User: My target is a restriction endonuclease type IV Mrr domain-containing protein from unclassified Candidatus Bathyarchaeota, possibly just one domain. How does my starting antibody Fv sit on it?

Target: MTGEGLEERIARVAEKYGWEVKLRKKHGKRIQDLVLTRRGIVLVIQVKDLSSPASPRDVAQTRKDADEYVRYLLEEVLGVMIVPVLVSRGISEKAMRKARSYGVRHYTPEELEELLK

Starting design: VH: DVQLQESGPSLVKPSQTLSLTCSVTGDSVKDRQWSWIRKFPGNRLEYMGFVDFTGKAEYNPSLKSRISITRDTSKNQYYLDLNSVTTEDTATYYCANFSLSYWGQGTLVTVSA VL: DIVLTQSPATLSVTPGNSVSLSCRASQSVSFALHWYQQKSHESPRLLIKYRTELMSGIPSRFSGSGSGTDFTLSINSVETEDFGMYFCQQSYEDPRTFGGGTKLEIK

Co-folded model of the target and the binder:
């Protein structure tokens, strides 16, 4: 209420650096995804609760969200890069190996903010 | 320094198609996403839809498939077509970027017999 | 659609006084609520993004607060240039929607 949530912080930083921001809520109650677009790059971002490390299940969900976004576009478009992104402060070694296998990129909040620059 | 400017007719007859052009300078239409908004008499604003960076559009369901938003990246323009207009479509029409931080100056379109 | 209800519809104020404009959403829009000013014969101007972020070039007498369903735009010490229409707008859920506006006028 007095503090800024991680999703809000990411949205503000993204807009500052020229990303177009679309919010996608999951399960009807709160935002779990952001879709950031800049010059043909689309980041489909899942933000993990900061209270625990990201798990292999979080990685799988991040991949699934990106795949759903591709289907939402109805077809793959040449010159468009869709990057699944999982943001959390921690990630288990097992989850990191799954992220590499699934093509999911993991960033801490600070790492993502630097990437958005 | 992004600038947007609407152009098109100011008077359209009922049942016709309202067609508007937005000319964009200071940025590339192909690289960004672009919106149309209208303001009715009485200060009611309605978000009409946008065209995304791939050229696919998303529309406000209230327009019941009467709307088409398209672009021509070689001319750095994007377009609004609104079919089967009635007097209730009389409004000032604005083009704007996706984030709604840059707006055209607006063009009043009157739908009248 | 998410309905944004602005109150009051008209607010008469003497320059130098402070005012608050209300925007209430029919369901939570989280932080995704923005504020615009529109003066006569001009296009809307974005004042505040994401409930509290003051846009570059907007005077610091403007501020925003709230979250979820209840949001407030505050103008400290209203100046004559501030008279006009004020709209809130949500980007939480499609279609994006605007409030009905508050007219700020000289008393």
């Amino acid at each position: 209420m007095t503090g800024e949530g991680l999703e809000e912080r990411i949205a503000r930083v993204a807009e500052k650096y020229g990303w177009e921001v679309k919010l996608r809520k999951k399960h009807g109650k709160r935002i779990q995804d952001l879709v950031l677009t800049r010059r043909g790059i689309v980041l489909v971002i899942q933000v993990k609760d900061l209270s625990s490390p990201a798990s292999p299940r979080d990685v799988a969900q991040t991949r699934k969200d990106a795949d759903e976004y591709v289907r939402y576009l109805l077809e793959e478009v040449l010159g468009v890069m869709i990057v699944p992104v999982l943001v959390s402060r921690g990630i288990s070694e097992k989850a990191m190996r799954k992220a590499r296998s699934y093509g999911v990129r993991h960033y801490t909040p600070e790492e993502l903010e630097e990437l958005l620059k | 320094d992004v600038q947007l400017q609407e152009s098109g007719p100011s008077l359209v007859k009922p049942s016709q198609t309202l067609s508007l052009t937005c000319s964009v300078t200071g940025d590339s239409v192909k690289d960004r996403q672009w919106s149309w908004i209208r303001k009715f008499p009485g200060n009611r604003l309605e978000y009409m839809g946008f065209v995304d960076f791939t050229g696919k559009a998303e529309y406000n369901p209230s327009l019941k498939s009467r709307i088409s938003i398209t672009r021509d990246t070689s001319k750095n323009q994007y377009y609004l077509d609104l079919n089967s207009v009635t007097t209730e479509d009389t409004a000032t029409y604005y083009c704007a970027n996706f984030s709604l931080s840059y707006w055209g100056q607006g063009t009043l379109v009157t739908v009248s017999a | 659609d998410i309905v944004l209800t602005q109150s009051p519809a008209t607010l008469s104020v003497t320059p130098g006084n402070s005012v608050s404009l209300s925007c209430r959403a029919s369901q939570s829009v989280s932080f995704a609520l923005h504020w615009y000013q529109q003066k006569s014969h001009e296009s809307p101007r974005l004042l505040i993004k994401y409930r509290t972020e003051l846009m570059s070039g907007i005077p610091s007498r403007f501020s925003g607060s709230g979250s979820g369903t209840d949001f407030t735009l505050s103008i400290n010490s209203v100046e004559t240039e501030d008279f006009g229409m004020y709209f809130c707008q949500q980007s939480y859920e499609d279609p994006r929607t605007f409030g009905g506006g508050t007219k700020l006028e000289i008393k």

Model: The light chain covers the target helix spanning Glu7 to Glu15 and reaches strand residues Lys22 and Lys25. The heavy chain meets target Glu20, Arg39 and Tyr72. Numbering is sequential along each chain. All structures and binding effects here are model predictions, untested by any assay.

User: What does light p.Thr52Gln in CDR-L2 do?

Model: It ranks higher and becomes the incumbent. Threonine hydrogen-bonds to target Arg12, whereas the longer glutamine reaches Met1 and the Thr2 backbone. Light Tyr50 loses its bond to Arg12, but light Arg51 gains one to the target's Gly3 backbone and escapes Arg12's like charge. Anchoring the target's N-terminus probably explains the gain.

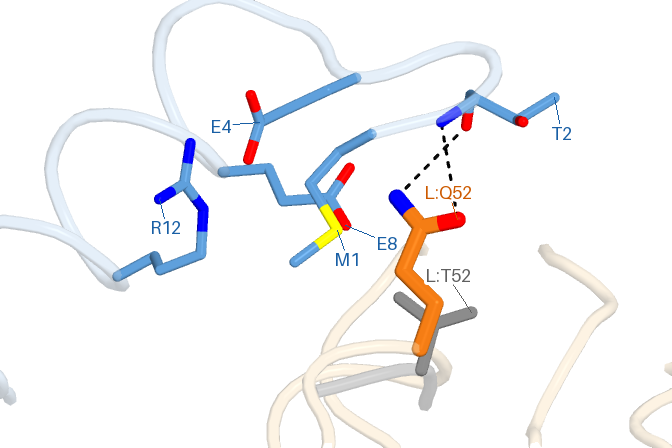
Light p.Thr52Gln, with the old side chain gray, the new one orange, and target residues including Met1, Thr2 and Arg12 blue. Each close-up shows one of several predicted models, with close polar atoms joined by dashes; only those that persist from model to model count as bonds in the text.

User: And light p.Lys49Asp, in the framework?

Model: Predicted affinity falls, so lysine stays. Its salt bridge with target Glu15 gives way to two neighbouring negative charges, which likely repel. Light Gln52 also loses its N-terminal contacts.

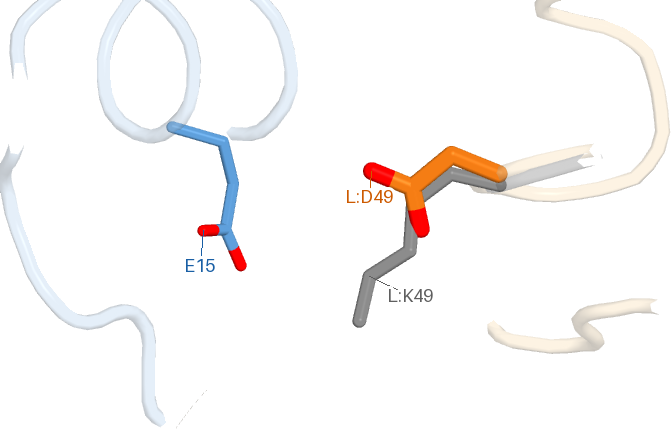
Light p.Lys49Asp beside target Glu15.

User: What about light p.Ser28Tyr + p.Phe31Tyr + p.Tyr50Ile?

Model: This design ranks far lower and is dropped. In the incumbent, light Ser28 has no stable contact, while light Phe31 and Tyr50 lay their rings against the target helix around Ala11. Disturbing that fit may be costly, but the model cannot place the variant reliably, so its contacts are unknown.

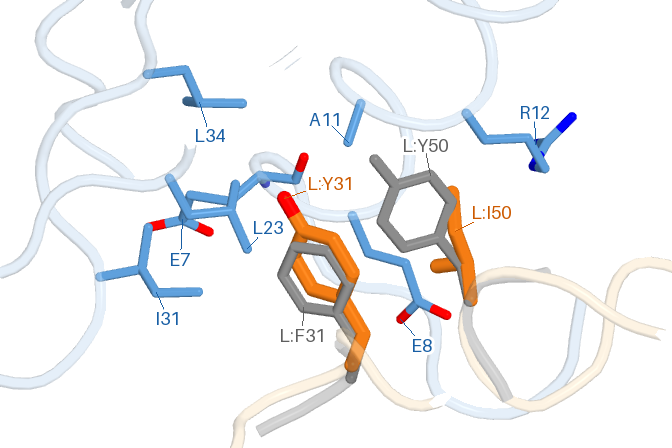
Light p.Phe31Tyr + p.Tyr50Ile, overlaid on the incumbent's pose near target Glu8, Ala11 and Leu23.

User: How does heavy p.Asp31Tyr + p.Ala57Thr + light p.Tyr92Gln fare?

Model: Predicted binding is improved, and all three carry forward. In CDR-H1, position 31 trades a salt bridge with target Arg39 for packing against it. Heavy Thr57 grazes target Tyr72, where alanine has no lasting contact. In CDR-L3, glutamine replaces packing on target Lys25 and Ile31 with a hydrogen bond to Gln32, a natural pairing of amides. No single mutation can take the credit.

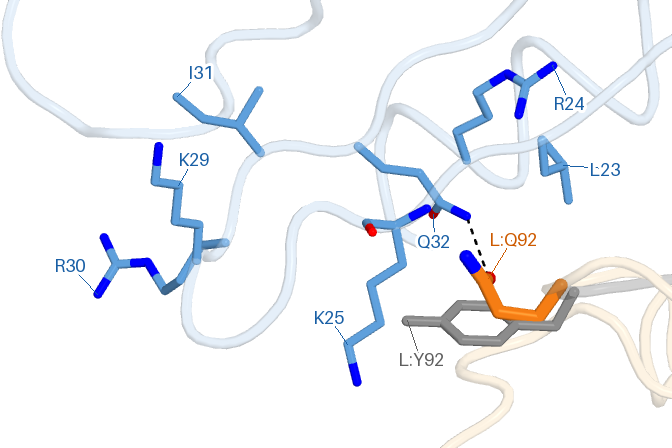
Light p.Tyr92Gln near target Lys25, Ile31 and Gln32.

User: And heavy p.Ser101Asn, in CDR-H3?

Model: Predicted binding is essentially unchanged, and the incumbent stays. Neither side chain steadily engages the target, which probably explains the indifference.

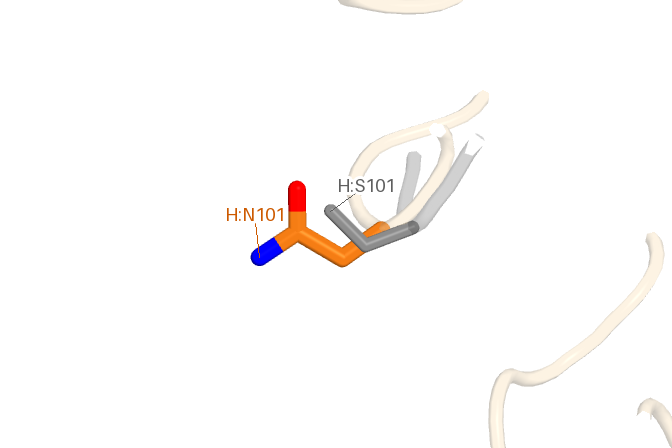
Heavy p.Ser101Asn, with no target residue near enough to draw.

User: What happens with heavy p.Glu58Tyr + light p.Phe31Tyr + p.Tyr50Asp?

Model: It is expected to be a far weaker binder and is not kept. The incumbent's heavy Glu58 pairs with target Lys22 and hydrogen-bonds to Tyr72; tyrosine removes its charge. Both light-chain rings on the helix change too, and aspartate could repel target Glu15. Without a trustworthy pose, these remain guesses.

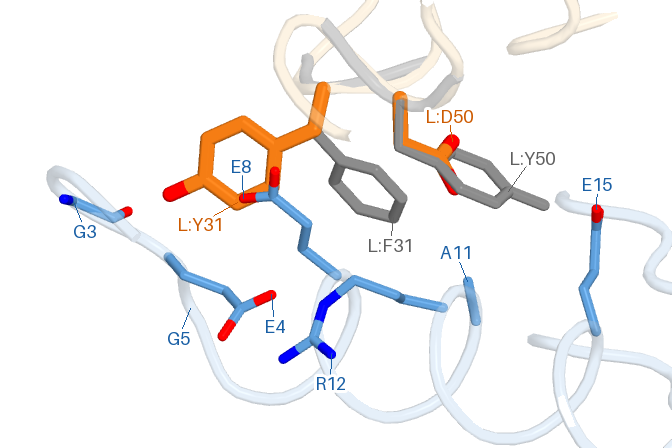
Light p.Tyr50Asp + p.Phe31Tyr, overlaid on the incumbent's pose near target Glu8, Arg12 and Glu15.

User: And heavy p.Arg32Lys + p.Glu58Gln + light p.Arg51Val?

Model: Predicted affinity falls sharply, leaving the incumbent in place. Heavy Arg32 normally bonds to the target's Gly18 backbone, and light Arg51 to the Thr2 and Gly3 backbone while pairing with Glu8. Lysine offers fewer hydrogen-bonding options, valine's side chain none, and glutamine cannot form the salt bridge with target Lys22. No dependable pose shows which loss matters.

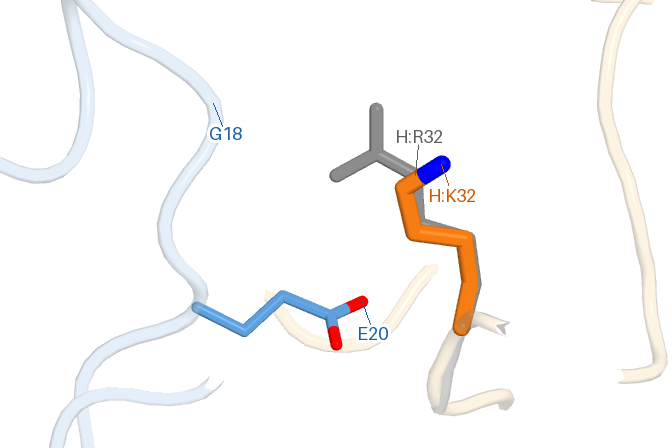
Heavy p.Arg32Lys, overlaid on the incumbent's pose beside target Gly18 and Glu20.

User: What of heavy p.Ser99Arg + light p.Phe31Asn + p.Tyr50Lys?

Model: It ranks far lower and is set aside. Heavy Ser99, which only brushes target Glu15, becomes bulky, and both helix-facing rings become polar side chains. Added positive charge apparently cannot make up for lost packing on this acidic helix, although the variant's placement is uncertain.

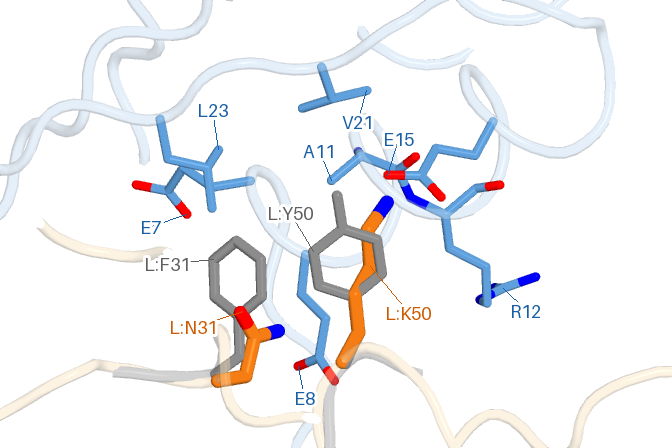
Light p.Tyr50Lys + p.Phe31Asn, overlaid on the incumbent's pose near target Glu7, Ala11 and Glu15.

User: How about heavy p.Tyr31Asp + light p.Gln52Thr + p.Gln92Tyr?

Model: Predicted binding is reduced, so these reversions are discarded. Heavy Asp31 hardly reaches target Arg39, light Thr52 leaves the N-terminus for Arg12, and light Tyr92 swaps the bond to Gln32 for packing on Lys25. Light Arg51 also loses its backbone bonds, again suggesting that the N-terminal grip matters.

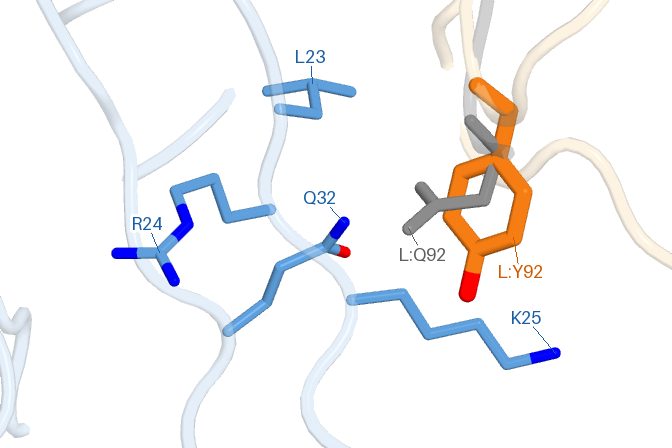
Light p.Gln92Tyr near target Lys25 and Gln32.

User: And heavy p.Lys56Arg + light p.Ser30Asp + p.Lys49Phe?

Model: This is predicted to weaken binding greatly, and the incumbent stands. There, heavy Lys56 lies against target Tyr72 and Leu73, light Ser30 skims Gln32, and light Lys49 pairs with Glu15. Phenylalanine cannot keep that salt bridge, a plausible cause, but the pose is unresolved and the other mutations may contribute.

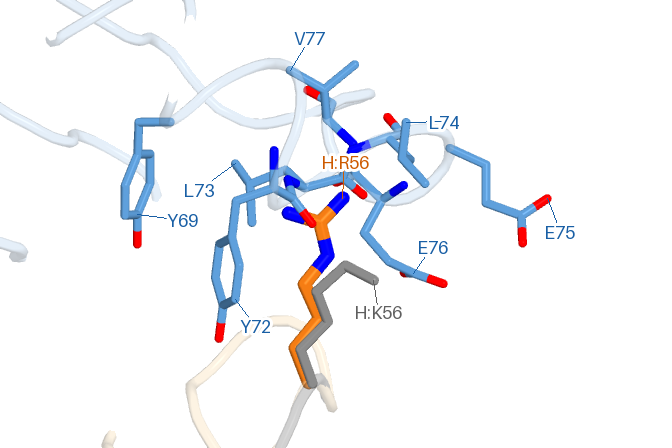
Heavy p.Lys56Arg, overlaid on the incumbent's pose near target Tyr72, Leu73 and Glu76.

User: What does heavy p.Phe98Tyr + light p.Gln52Thr + p.Gln92Tyr give?

Model: Predicted binding is greatly reduced, and nothing carries forward. The light reversions again give up bonds to target Thr2, Glu8 and Gln32. In CDR-H3, tyrosine keeps phenylalanine's contact with target Glu20 but not Lys22, which may add to the cost.

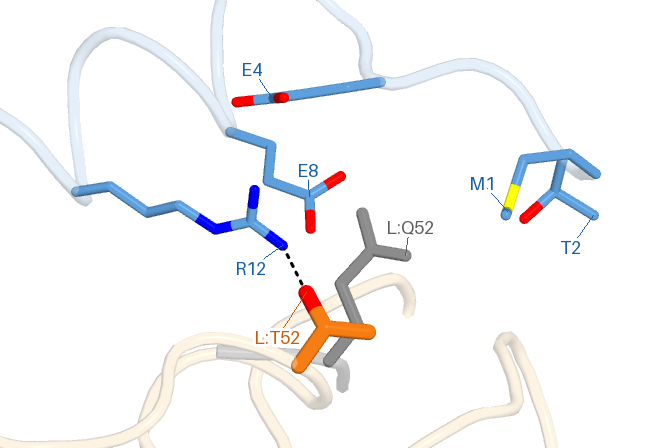
Light p.Gln52Thr near target Met1, Thr2, Glu8 and Arg12.

User: And heavy p.Lys30Arg + p.Phe53Ser + light p.Pro95Ile?

Model: Predicted affinity rises, making this the incumbent. Heavy position 30 and light position 95 have no stable target contact before or after. In CDR-H2, serine gives up the ring's packing on target Thr37, Gly40, Val42 and Val80, merely grazing Thr37. Light Asp94 moves its salt bridge from target Lys22 to Arg24, perhaps because replacing the adjacent proline frees the loop. The contacts do not clearly explain the gain.

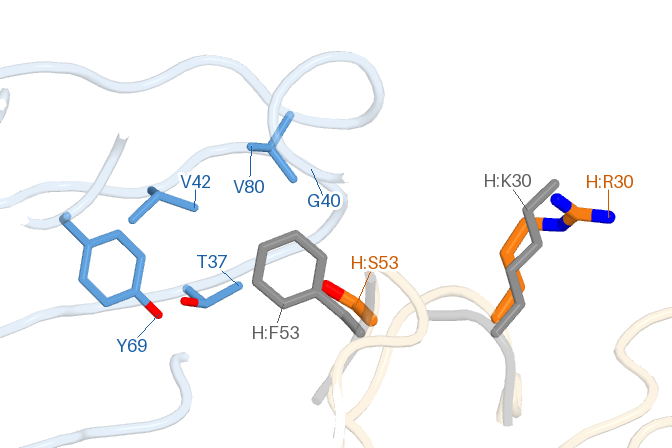
Heavy p.Phe53Ser + p.Lys30Arg, with target Thr37, Val42 and Val80.

User: What about heavy p.Glu58Leu + light p.Arg51Lys + p.Ser91Val?

Model: It ranks far lower and is dropped. Leucine loses the hydrogen bond to target Tyr72, lysine scarcely reaches Glu8, and light position 91 still only brushes Leu23. The binder shifts, and light Gln52 releases the N-terminus. Positive charge alone may not replace arginine, though that mutation is not isolated.

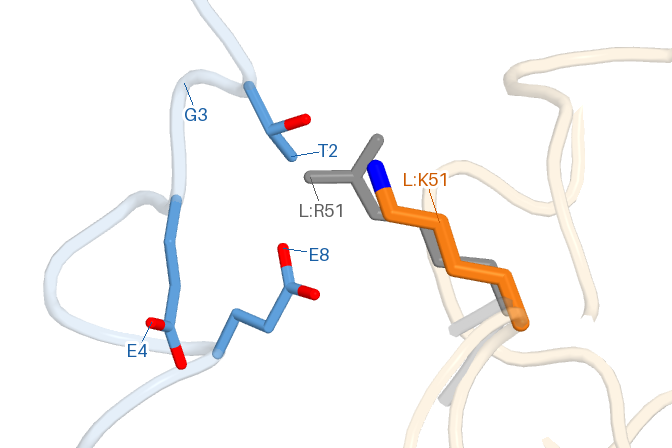
Light p.Arg51Lys near target Gly3 and Glu8.

User: And heavy p.Phe98His?

Model: It is expected to be a weaker binder, so phenylalanine stays. Histidine leaves target Lys22 to contact Glu20 and the Val21 backbone. Lys22 gains polar partners in heavy Gln33 and Asp52 but also loses heavy Phe50. Nonpolar rings against that lysine's hydrocarbon stem seem more valuable than the new bonds.

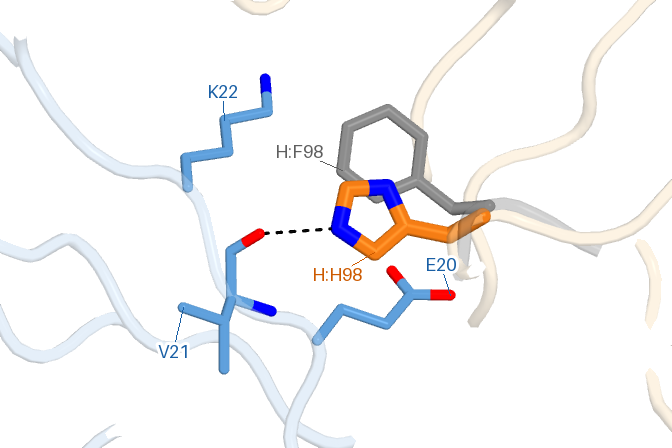
Heavy p.Phe98His beside target Glu20, Val21 and Lys22.

User: How does heavy p.Ser53Asn + p.Ser99Ala + light p.Arg51Tyr do?

Model: Predicted affinity falls steeply, and the incumbent holds. Asparagine adds a bond to the target's Arg39 backbone, and alanine, like serine, skims Glu15. Tyrosine hydrogen-bonds to target Glu8 but loses arginine's salt bridge and its bond to Gly3. The pose moves and light Gln52 loses Met1 and Thr2, plausibly the main cost.

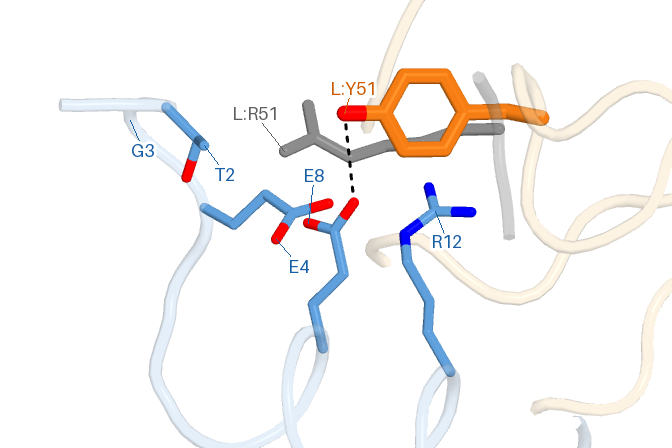
Light p.Arg51Tyr near target Thr2, Gly3 and Glu8.

User: Which design is best overall, and what does this target want?

Model: The best carries heavy p.Lys30Arg + p.Asp31Tyr + p.Phe53Ser + p.Ala57Thr + light p.Thr52Gln + p.Tyr92Gln + p.Pro95Ile. It ranks far higher than the start, with a confidently predicted interface.

Final design: VH: DVQLQESGPSLVKPSQTLSLTCSVTGDSVRYRQWSWIRKFPGNRLEYMGFVDSTGKTEYNPSLKSRISITRDTSKNQYYLDLNSVTTEDTATYYCANFSLSYWGQGTLVTVSA VL: DIVLTQSPATLSVTPGNSVSLSCRASQSVSFALHWYQQKSHESPRLLIKYRQELMSGIPSRFSGSGSGTDFTLSINSVETEDFGMYFCQQSQEDIRTFGGGTKLEIK

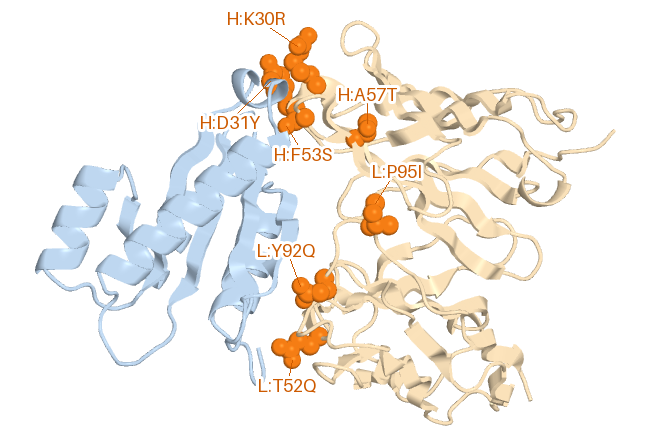
The final complex, with the target pale blue, the binder pale orange and mutated side chains as orange spheres.

On the light chain, the predictions favor glutamine at 52 for the target's N-terminus and lysine at 49 for Glu15, both supported by single mutations. Combined mutations suggest keeping light Arg51 against target Glu8, aromatic light Phe31 and Tyr50 on the helix, and light Gln92 opposite target Gln32.

On the heavy chain, they favor a nonpolar ring at 98 against target Lys22. Less directly, they support heavy Tyr31 on target Arg39, heavy Arg32 at the target's Gly18 backbone, and heavy Lys56 and Glu58 around target Tyr72. They disfavor negative charge beside target Glu15, replacing both helix-facing rings together, and mutations that loosen the hold on the N-terminus.